Client: The target is an Rrf2 family transcriptional regulator from Campylobacterales: MHFSKTAEYAIRVLAYLHRYDTTSHSVNVLHRELNLPYKYLTRLMTHLVKQGLVRSSRGREGGLSLAKSADEIRLCDILEAIGESLESSRCILGFESCDCANPCALHDQWAAPKELIGTMLTTTTLASLTDNRNIKI

The starting antibody Fv is: VH: EVQLVQSGAEVKKPGSSVKVSCKASGGTLSNDYISWVRQAPGQGLEWMGGIIPNVSFTNYAQKFQGRVTITADESTSTAYMELSSLRSEDTAVYYCARAYSPGTALKIWGQGTLVTVSS VL: NFMLTQPHSVSESPGKTVTISCTRSSGSKLSYYVYWYQQRPGSAPTTVIYRKNDRPSGVPDRFSGSIDSSSNSASLTISGLKTEDEADYYCQSIDPSGRYLVFGGGTKLTVL

Predicted structure:
Amino acid sequence: MHFSKTAEYAIRVLAYLHRYDTTSHSVNVLHRELNLPYKYLTRLMTHLVKQGLVRSSRGREGGLSLAKSADEIRLCDILEAIGESLESSRCILGFESCDCANPCALHDQWAAPKELIGTMLTTTTLASLTDNRNIKI
Amino acid sequence: EVQLVQSGAEVKKPGSSVKVSCKASGGTLSNDYISWVRQAPGQGLEWMGGIIPNVSFTNYAQKFQGRVTITADESTSTAYMELSSLRSEDTAVYYCARAYSPGTALKIWGQGTLVTVSS
Amino acid sequence: NFMLTQPHSVSESPGKTVTISCTRSSGSKLSYYVYWYQQRPGSAPTTVIYRKNDRPSGVPDRFSGSIDSSSNSASLTISGLKTEDEADYYCQSIDPSGRYLVFGGGTKLTVL
């Protein structure tokens, strides 16, 4: 079990923009430094700008930077911005709906793990994620 | 934008409990961290604990573990701090404050609730 | 557990500059973000610096913050001191587990 490619790229790009927050960055720089597909990054950055997580500025000193402080961007905020919030995800077994009135075979067993994941996504900020400079992004 | 409005001042006897409320107006408690901080007369700020209501997360300062219980009612957008086994040393102004996440800035503060513990 | 140490009091004349320190006692490095609060007598605290050097709306640019990793400390600097700056100032950081708040002991600023 792991993040989607979109979630992975969003988290890594935002972490990079925070770690190197003294300058704005072009999509080309992000592509090279993070080894992420250029065309995908262009679309993702456009979307993150629309969602208010990234600021795009024009001109000689323009580029991409964070639109919000890293301590005001939680992991759950990133997932919601890309349409992949834990609450909007499908049942762990892939059914369209799964709740107390219409449970799947794993509904009860998934409840506690889902709550722990929700807690991690809500208590982890971009700032806390990148506070140690020795951690790769 | 969002304001935090606390319950009124209380006078309590040693050994009793107090429950201070903190209501969010102009918004909800939602995913935000609601922290409780107290200040004894002439003293500094002392963090007690906090809650993120919708994920059932709580944390407590070690000094208050076992005496403090922090809860929330999302339907009324109200957080509560209950301190038991009161002593005269617990006389203080009790603040609630809102942060985006644990360990980030306490950006919005309630007006404070004076709790006086006297025989 | 760690402590954040602040001077008990500082004083300076109007128009001058004061620096209030906030030093982590020992162990791990001070967090990348440190927050500063101003509290006037009889009032709730208000945030004057969050993160390294961000100011909330309405806080004048003469308030600034910095972090010095070599001394494991943060500083609040107030330039062009005004009598209205007379207040108690608290720093705040997070413990190494990322789940507990730690306040400094507070600094009383007097503007003479």

Consultant: All the structures and effects here are computational predictions, judged at the binding interface rather than measured.

Client: Numbering each chain sequentially, with H: for heavy, L: for light and no prefix for the target, what does H:T104G/L:K52R do?

Consultant: This variant is expected to be a weaker binder than the start, which remains the incumbent. Originally, H:T104 in CDR-H3 rests against D71, while L:K52 in CDR-L2 grazes D21. The variant cannot be placed reliably, so its contacts are unknown. Glycine may give up useful packing at D71, though either substitution could be responsible.

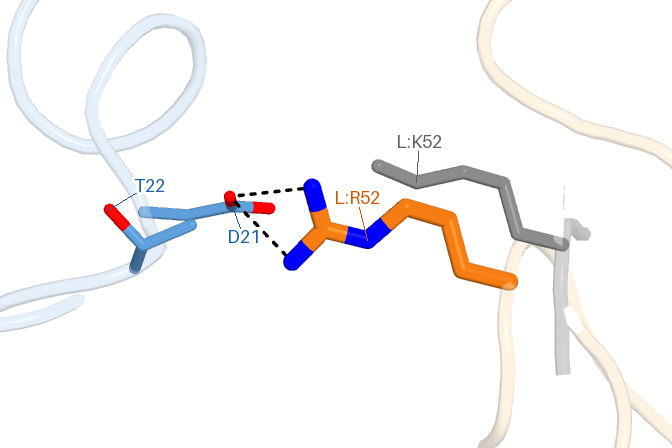
L:K52R is shown with the old side chain in gray, the new one in orange and target D21 and T22 in blue. These views use one predicted model apiece and draw its polar contacts as dashes; the text counts only contacts that most of the models share.

Client: What about H:F57R/H:S101R?

Consultant: A weaker binder is expected, so neither is kept. In the incumbent, H:F57 in CDR-H2 lies across T119 and T123, and H:S101 in CDR-H3 touches R74 and hydrogen bonds to the T123 backbone. No dependable arrangement emerges for the variant. Arginine may replace the flat ring poorly, and at H:101 it could bring bulk and positive charge too near R74.

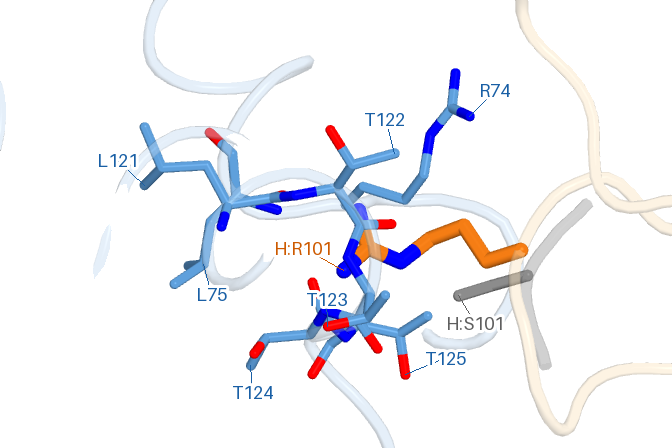
H:S101R is overlaid on the incumbent's pose near target R74, T123 and T125.

Client: How does H:N31Q/H:T104K fare?

Consultant: It is expected to bind more weakly, and the incumbent stays. H:N31 in CDR-H1 has a backbone hydrogen bond with R74, and H:T104 meets D71, but the variant's contacts are too uncertain to describe. Lysine could in principle pair with D71, yet it may be too long for a place where threonine already reaches the target.

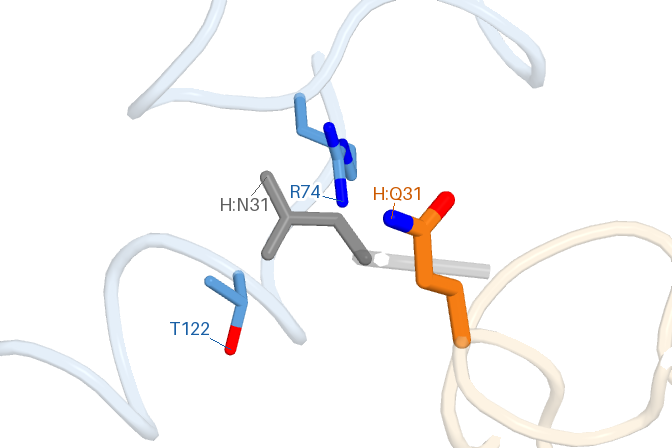
H:N31Q is shown with target R74 and T122.

Client: And H:D32G/L:D54R?

Consultant: That pair is also expected to give a weaker binder and is set aside. H:D32 in CDR-H1 only brushes R74, as L:D54 in CDR-L2 does S69. With such light contacts before and no trustworthy placement after, the structures do not explain the decline.

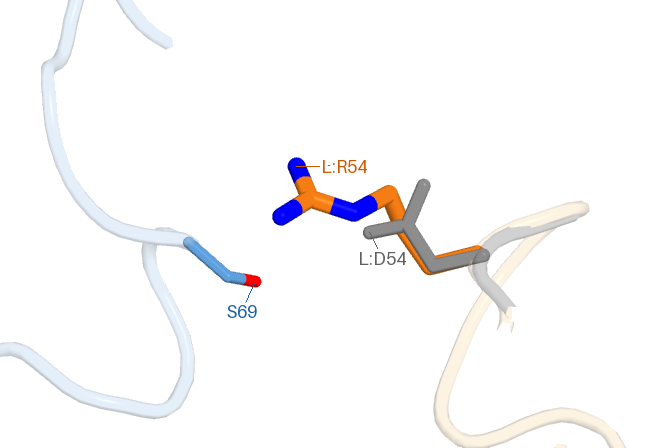
L:D54R is overlaid on the incumbent's pose beside target S69.

Client: What happens with H:T104S/L:Y32G?

Consultant: This variant is expected to be a stronger binder and becomes the incumbent. Where threonine simply leans on D71, H:S104 hydrogen bonds to its backbone. In CDR-L1, L:Y32 gives up contact with H18 and a backbone hydrogen bond with D131, leaving glycine just within reach of D131. A small hydroxyl side chain may suit H:104, which would fit the glycine and lysine results, but each of those comparisons includes a second substitution, as does this one.

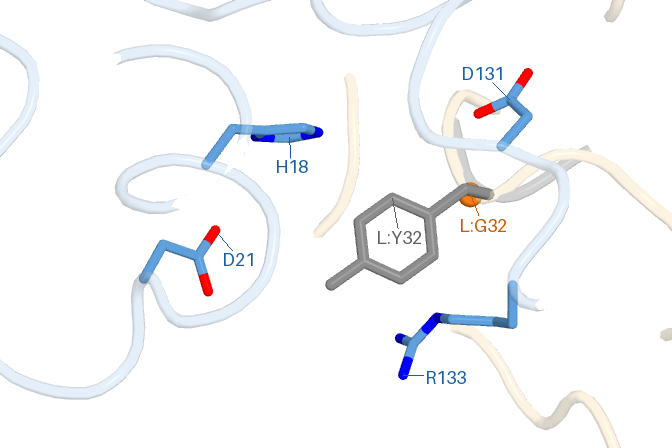
L:Y32G is shown with target H18, D21, D131 and R133.

Client: What does H:I52Q/H:Y100L do to that design?

Consultant: It is expected to make it a weaker binder, so both are dropped. At H:52 in CDR-H2, glutamine keeps isoleucine's contact with T122. In CDR-H3, H:Y100 sits against E72, R74 and D77 and hydrogen bonds to R74 and D77, whereas leucine only touches E72 and R74. Losing those polar interactions is the likelier cause, since leucine offers bulk without a hydroxyl.

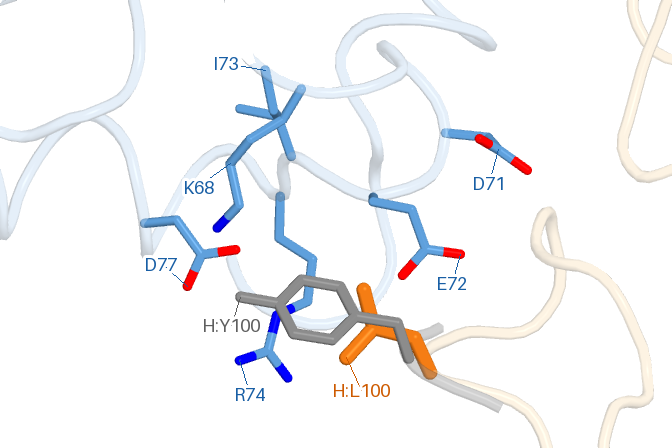
H:Y100L is shown with target E72, R74 and D77.

Client: How about H:G103M/L:Y33H?

Consultant: A much weaker binder is expected, and the incumbent holds. H:G103 in CDR-H3 skims D71, while L:Y33 in CDR-L1 nestles among H18, D71 and A127. The variant has no reliable modelled position. Methionine may crowd the loop or restrict its backbone, and histidine may fill the tyrosine's space poorly.

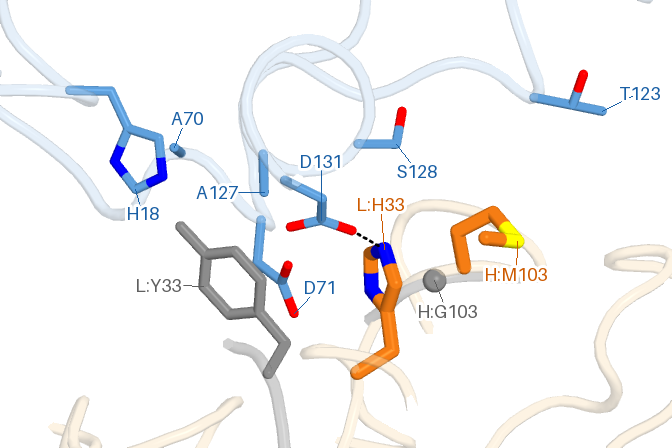
L:Y33H and H:G103M are shown with target H18, D71 and A127.

Client: What comes of H:S101A/L:P96Y?

Consultant: The result is expected to be a stronger binder, and both carry forward. L:P96 in CDR-L3 has no consistent target contact, but tyrosine reaches S128 and D131. H:A101 trades serine's packing against R74 for glancing contacts with D71, R74 and T125. The unchanged L:R99 also gains packing and a hydrogen bond with T123. The ring's added surface plausibly helps, though its share cannot be separated out.

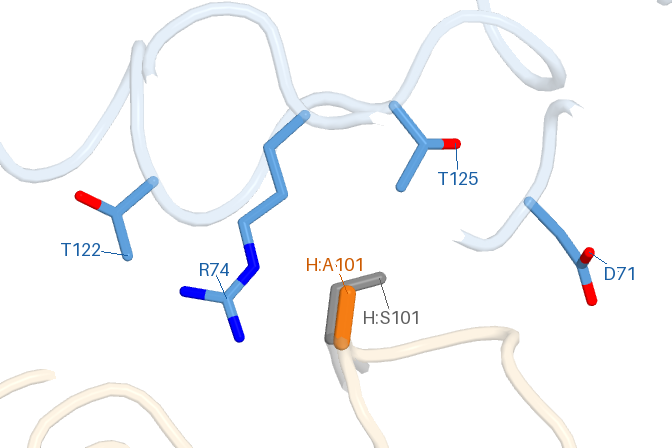
H:S101A is shown with target D71, R74 and T125.

Client: And H:N31R/L:R99Q?

Consultant: This too is expected to be a stronger binder, making it the new incumbent. H:R31 keeps the backbone hydrogen bond with R74, lies alongside that residue and forms a salt bridge with E80. L:Q99 loses the hydrogen bond and most of the contact with T123. Meanwhile H:A101 settles against R74, and H:Y100 hydrogen bonds to R74 by side chain instead of backbone. The salt bridge may outweigh both the loss at T123 and the like charges of H:R31 and R74.

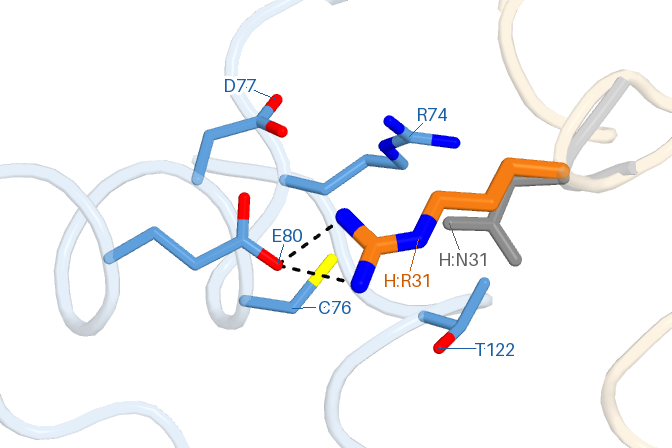
H:N31R is shown with target R74, D77 and E80.

Client: What is the outlook for H:S56R/H:F57R?

Consultant: It is expected to be a weaker binder and is not adopted. In CDR-H2, H:S56 has a faint contact with E115, but arginine finds no steady partner despite that nearby acid. H:R57 keeps the ring's contact with T119 and loses T123, and H:V55 loses a backbone hydrogen bond with T119. Gains elsewhere, including an H:R31 salt bridge with D77 and H:I52 touching T123, apparently do not compensate. Both variants containing H:F57R suggest that phenylalanine suits these threonines better.

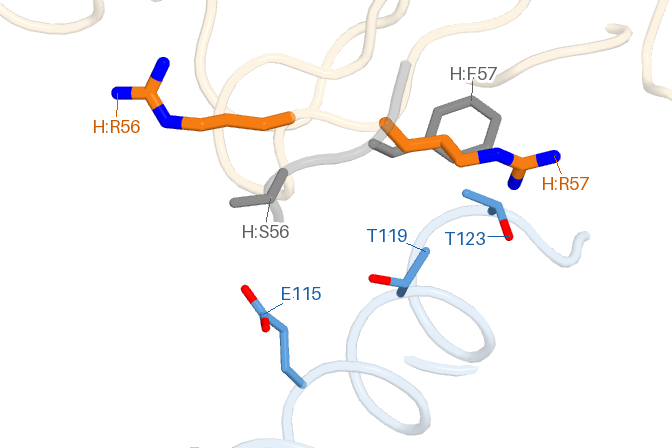
H:S56R and H:F57R are shown with target E115, T119 and T123.

Client: How does L:Y35F/L:Y96K compare?

Consultant: It is expected to be a far weaker binder, leaving the incumbent in place. L:Y35 in CDR-L1 hydrogen bonds to D71, while phenylalanine, lacking the hydroxyl, merely rests there. L:K96 loses the tyrosine's contacts with S128 and D131 and forms no lasting salt bridge. Both losses probably matter.

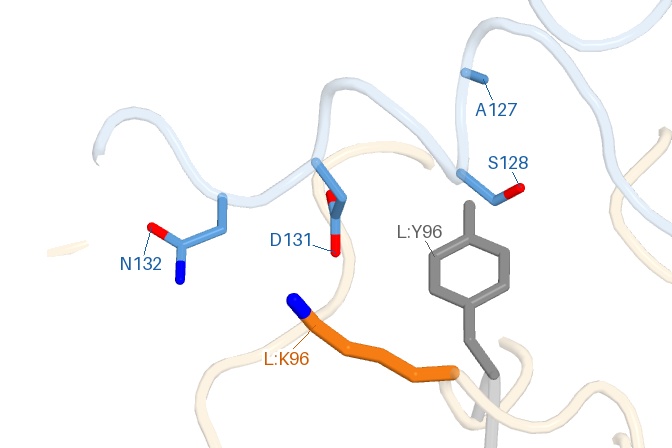
L:Y96K is shown with target S128, D131 and N132.

Client: What about L:K29I/L:Y96S?

Consultant: The expectation is a weaker binder, so neither is retained. L:29 in CDR-L1 has no stable target contact as lysine or isoleucine, and L:S96 no longer reaches S128 and D131. Hydrogen bonds from L:S31 and L:G32 to D131, and from H:V55 to T119, also disappear, although H:P102 gains contact with T123 and L:Y33 with D131. This again points toward a ring at L:96.

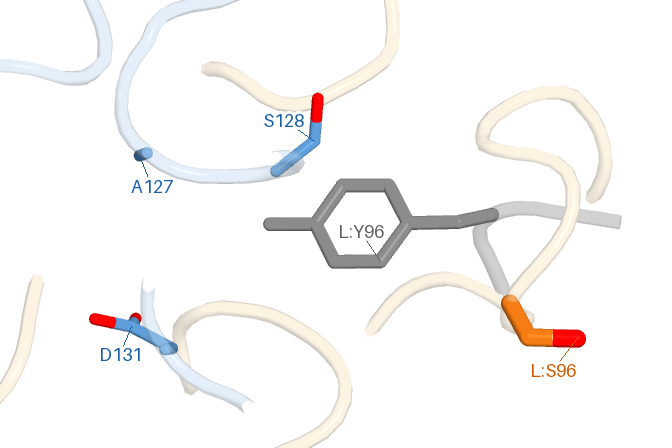
L:Y96S is shown with target A127, S128 and D131.

Client: What follows from H:G103D/L:P56A?

Consultant: This variant is expected to be a much weaker binder and is discarded. H:G103 lightly touches D71, and L:P56 in CDR-L2 has no persistent contact. The variant's placement is unresolved, but aspartate could repel D71. Since the methionine variant also does badly, H:103 may need glycine's small size or backbone freedom.

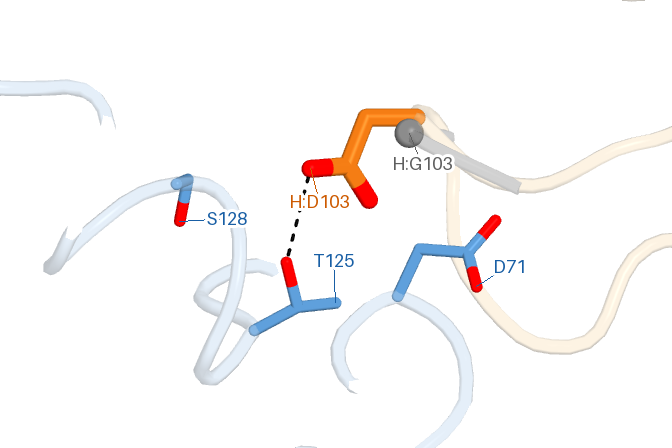
H:G103D is shown with target D71, T125 and S128.

Client: And H:R31N/L:Y33N?

Consultant: A far weaker binder is expected, so the incumbent stands. Restoring H:N31 keeps the backbone hydrogen bond with R74 but loses the packing there and the E80 salt bridge. L:N33 only skirts D71, A127 and D131, where tyrosine fits against H18, D71 and A127. Among other shifts, H:V55 slips off T119 and H:A101 off R74. Shortening both side chains probably loosens two separate parts of the interface.

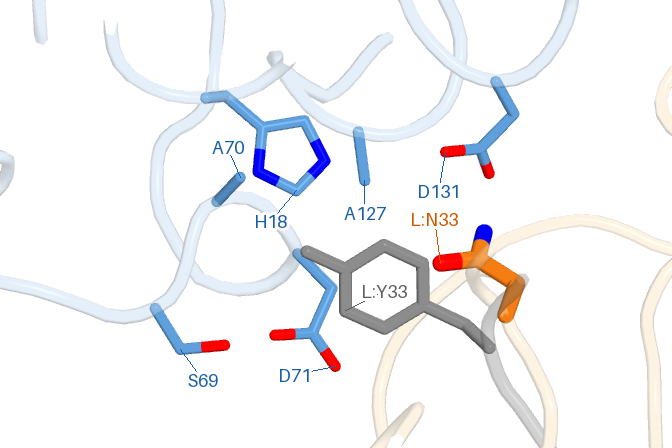
L:Y33N is shown with target H18, D71, A127 and D131.

Client: Which design is best overall?

Consultant: The one carrying H:N31R/H:S101A/H:T104S/L:Y32G/L:P96Y/L:R99Q. It is expected to be a much stronger binder than the start, with moderate confidence in its predicted interface. Its sequence is: VH: EVQLVQSGAEVKKPGSSVKVSCKASGGTLSRDYISWVRQAPGQGLEWMGGIIPNVSFTNYAQKFQGRVTITADESTSTAYMELSSLRSEDTAVYYCARAYAPGSALKIWGQGTLVTVSS VL: NFMLTQPHSVSESPGKTVTISCTRSSGSKLSGYVYWYQQRPGSAPTTVIYRKNDRPSGVPDRFSGSIDSSSNSASLTISGLKTEDEADYYCQSIDYSGQYLVFGGGTKLTVL

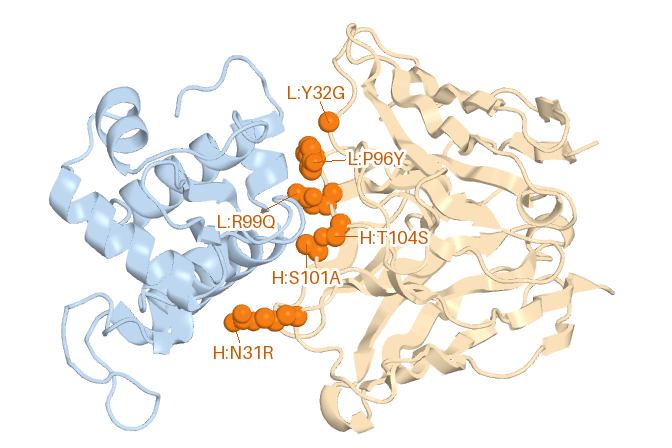
The final complex shows the target in pale blue and the binder in pale orange, with side chains that differ from the start as orange spheres.

Client: What does this target want from a binder?

Consultant: Because the substitutions come in pairs, preferences at single positions are inferences. Around R74, D77 and E80, the predictions favor tyrosine at H:100 for packing and hydrogen bonds, a long positive side chain at H:31 and a small residue at H:101. Around D71 they favor hydroxyls at H:S104 and L:Y35, with glycine at H:103, while H:K107 pairs with neighbouring E72.

They also favor aromatic rings: L:Y33 against H18, D71 and A127, L:Y96 against S128 and D131, and H:F57, which joins the nonpolar H:I52 and H:V55 over T119, T122 and T123. Small residues at L:S31 and L:G32 add hydrogen bonds to D131.

The predictions argue against replacing those rings, removing those hydroxyls or enlarging H:103. They also discourage adding positive charge merely because an acid is near: variants with lysine at H:104 or L:96, or arginine at H:56, are all expected to bind more weakly, whereas the favored H:R31 has a modelled salt bridge with E80.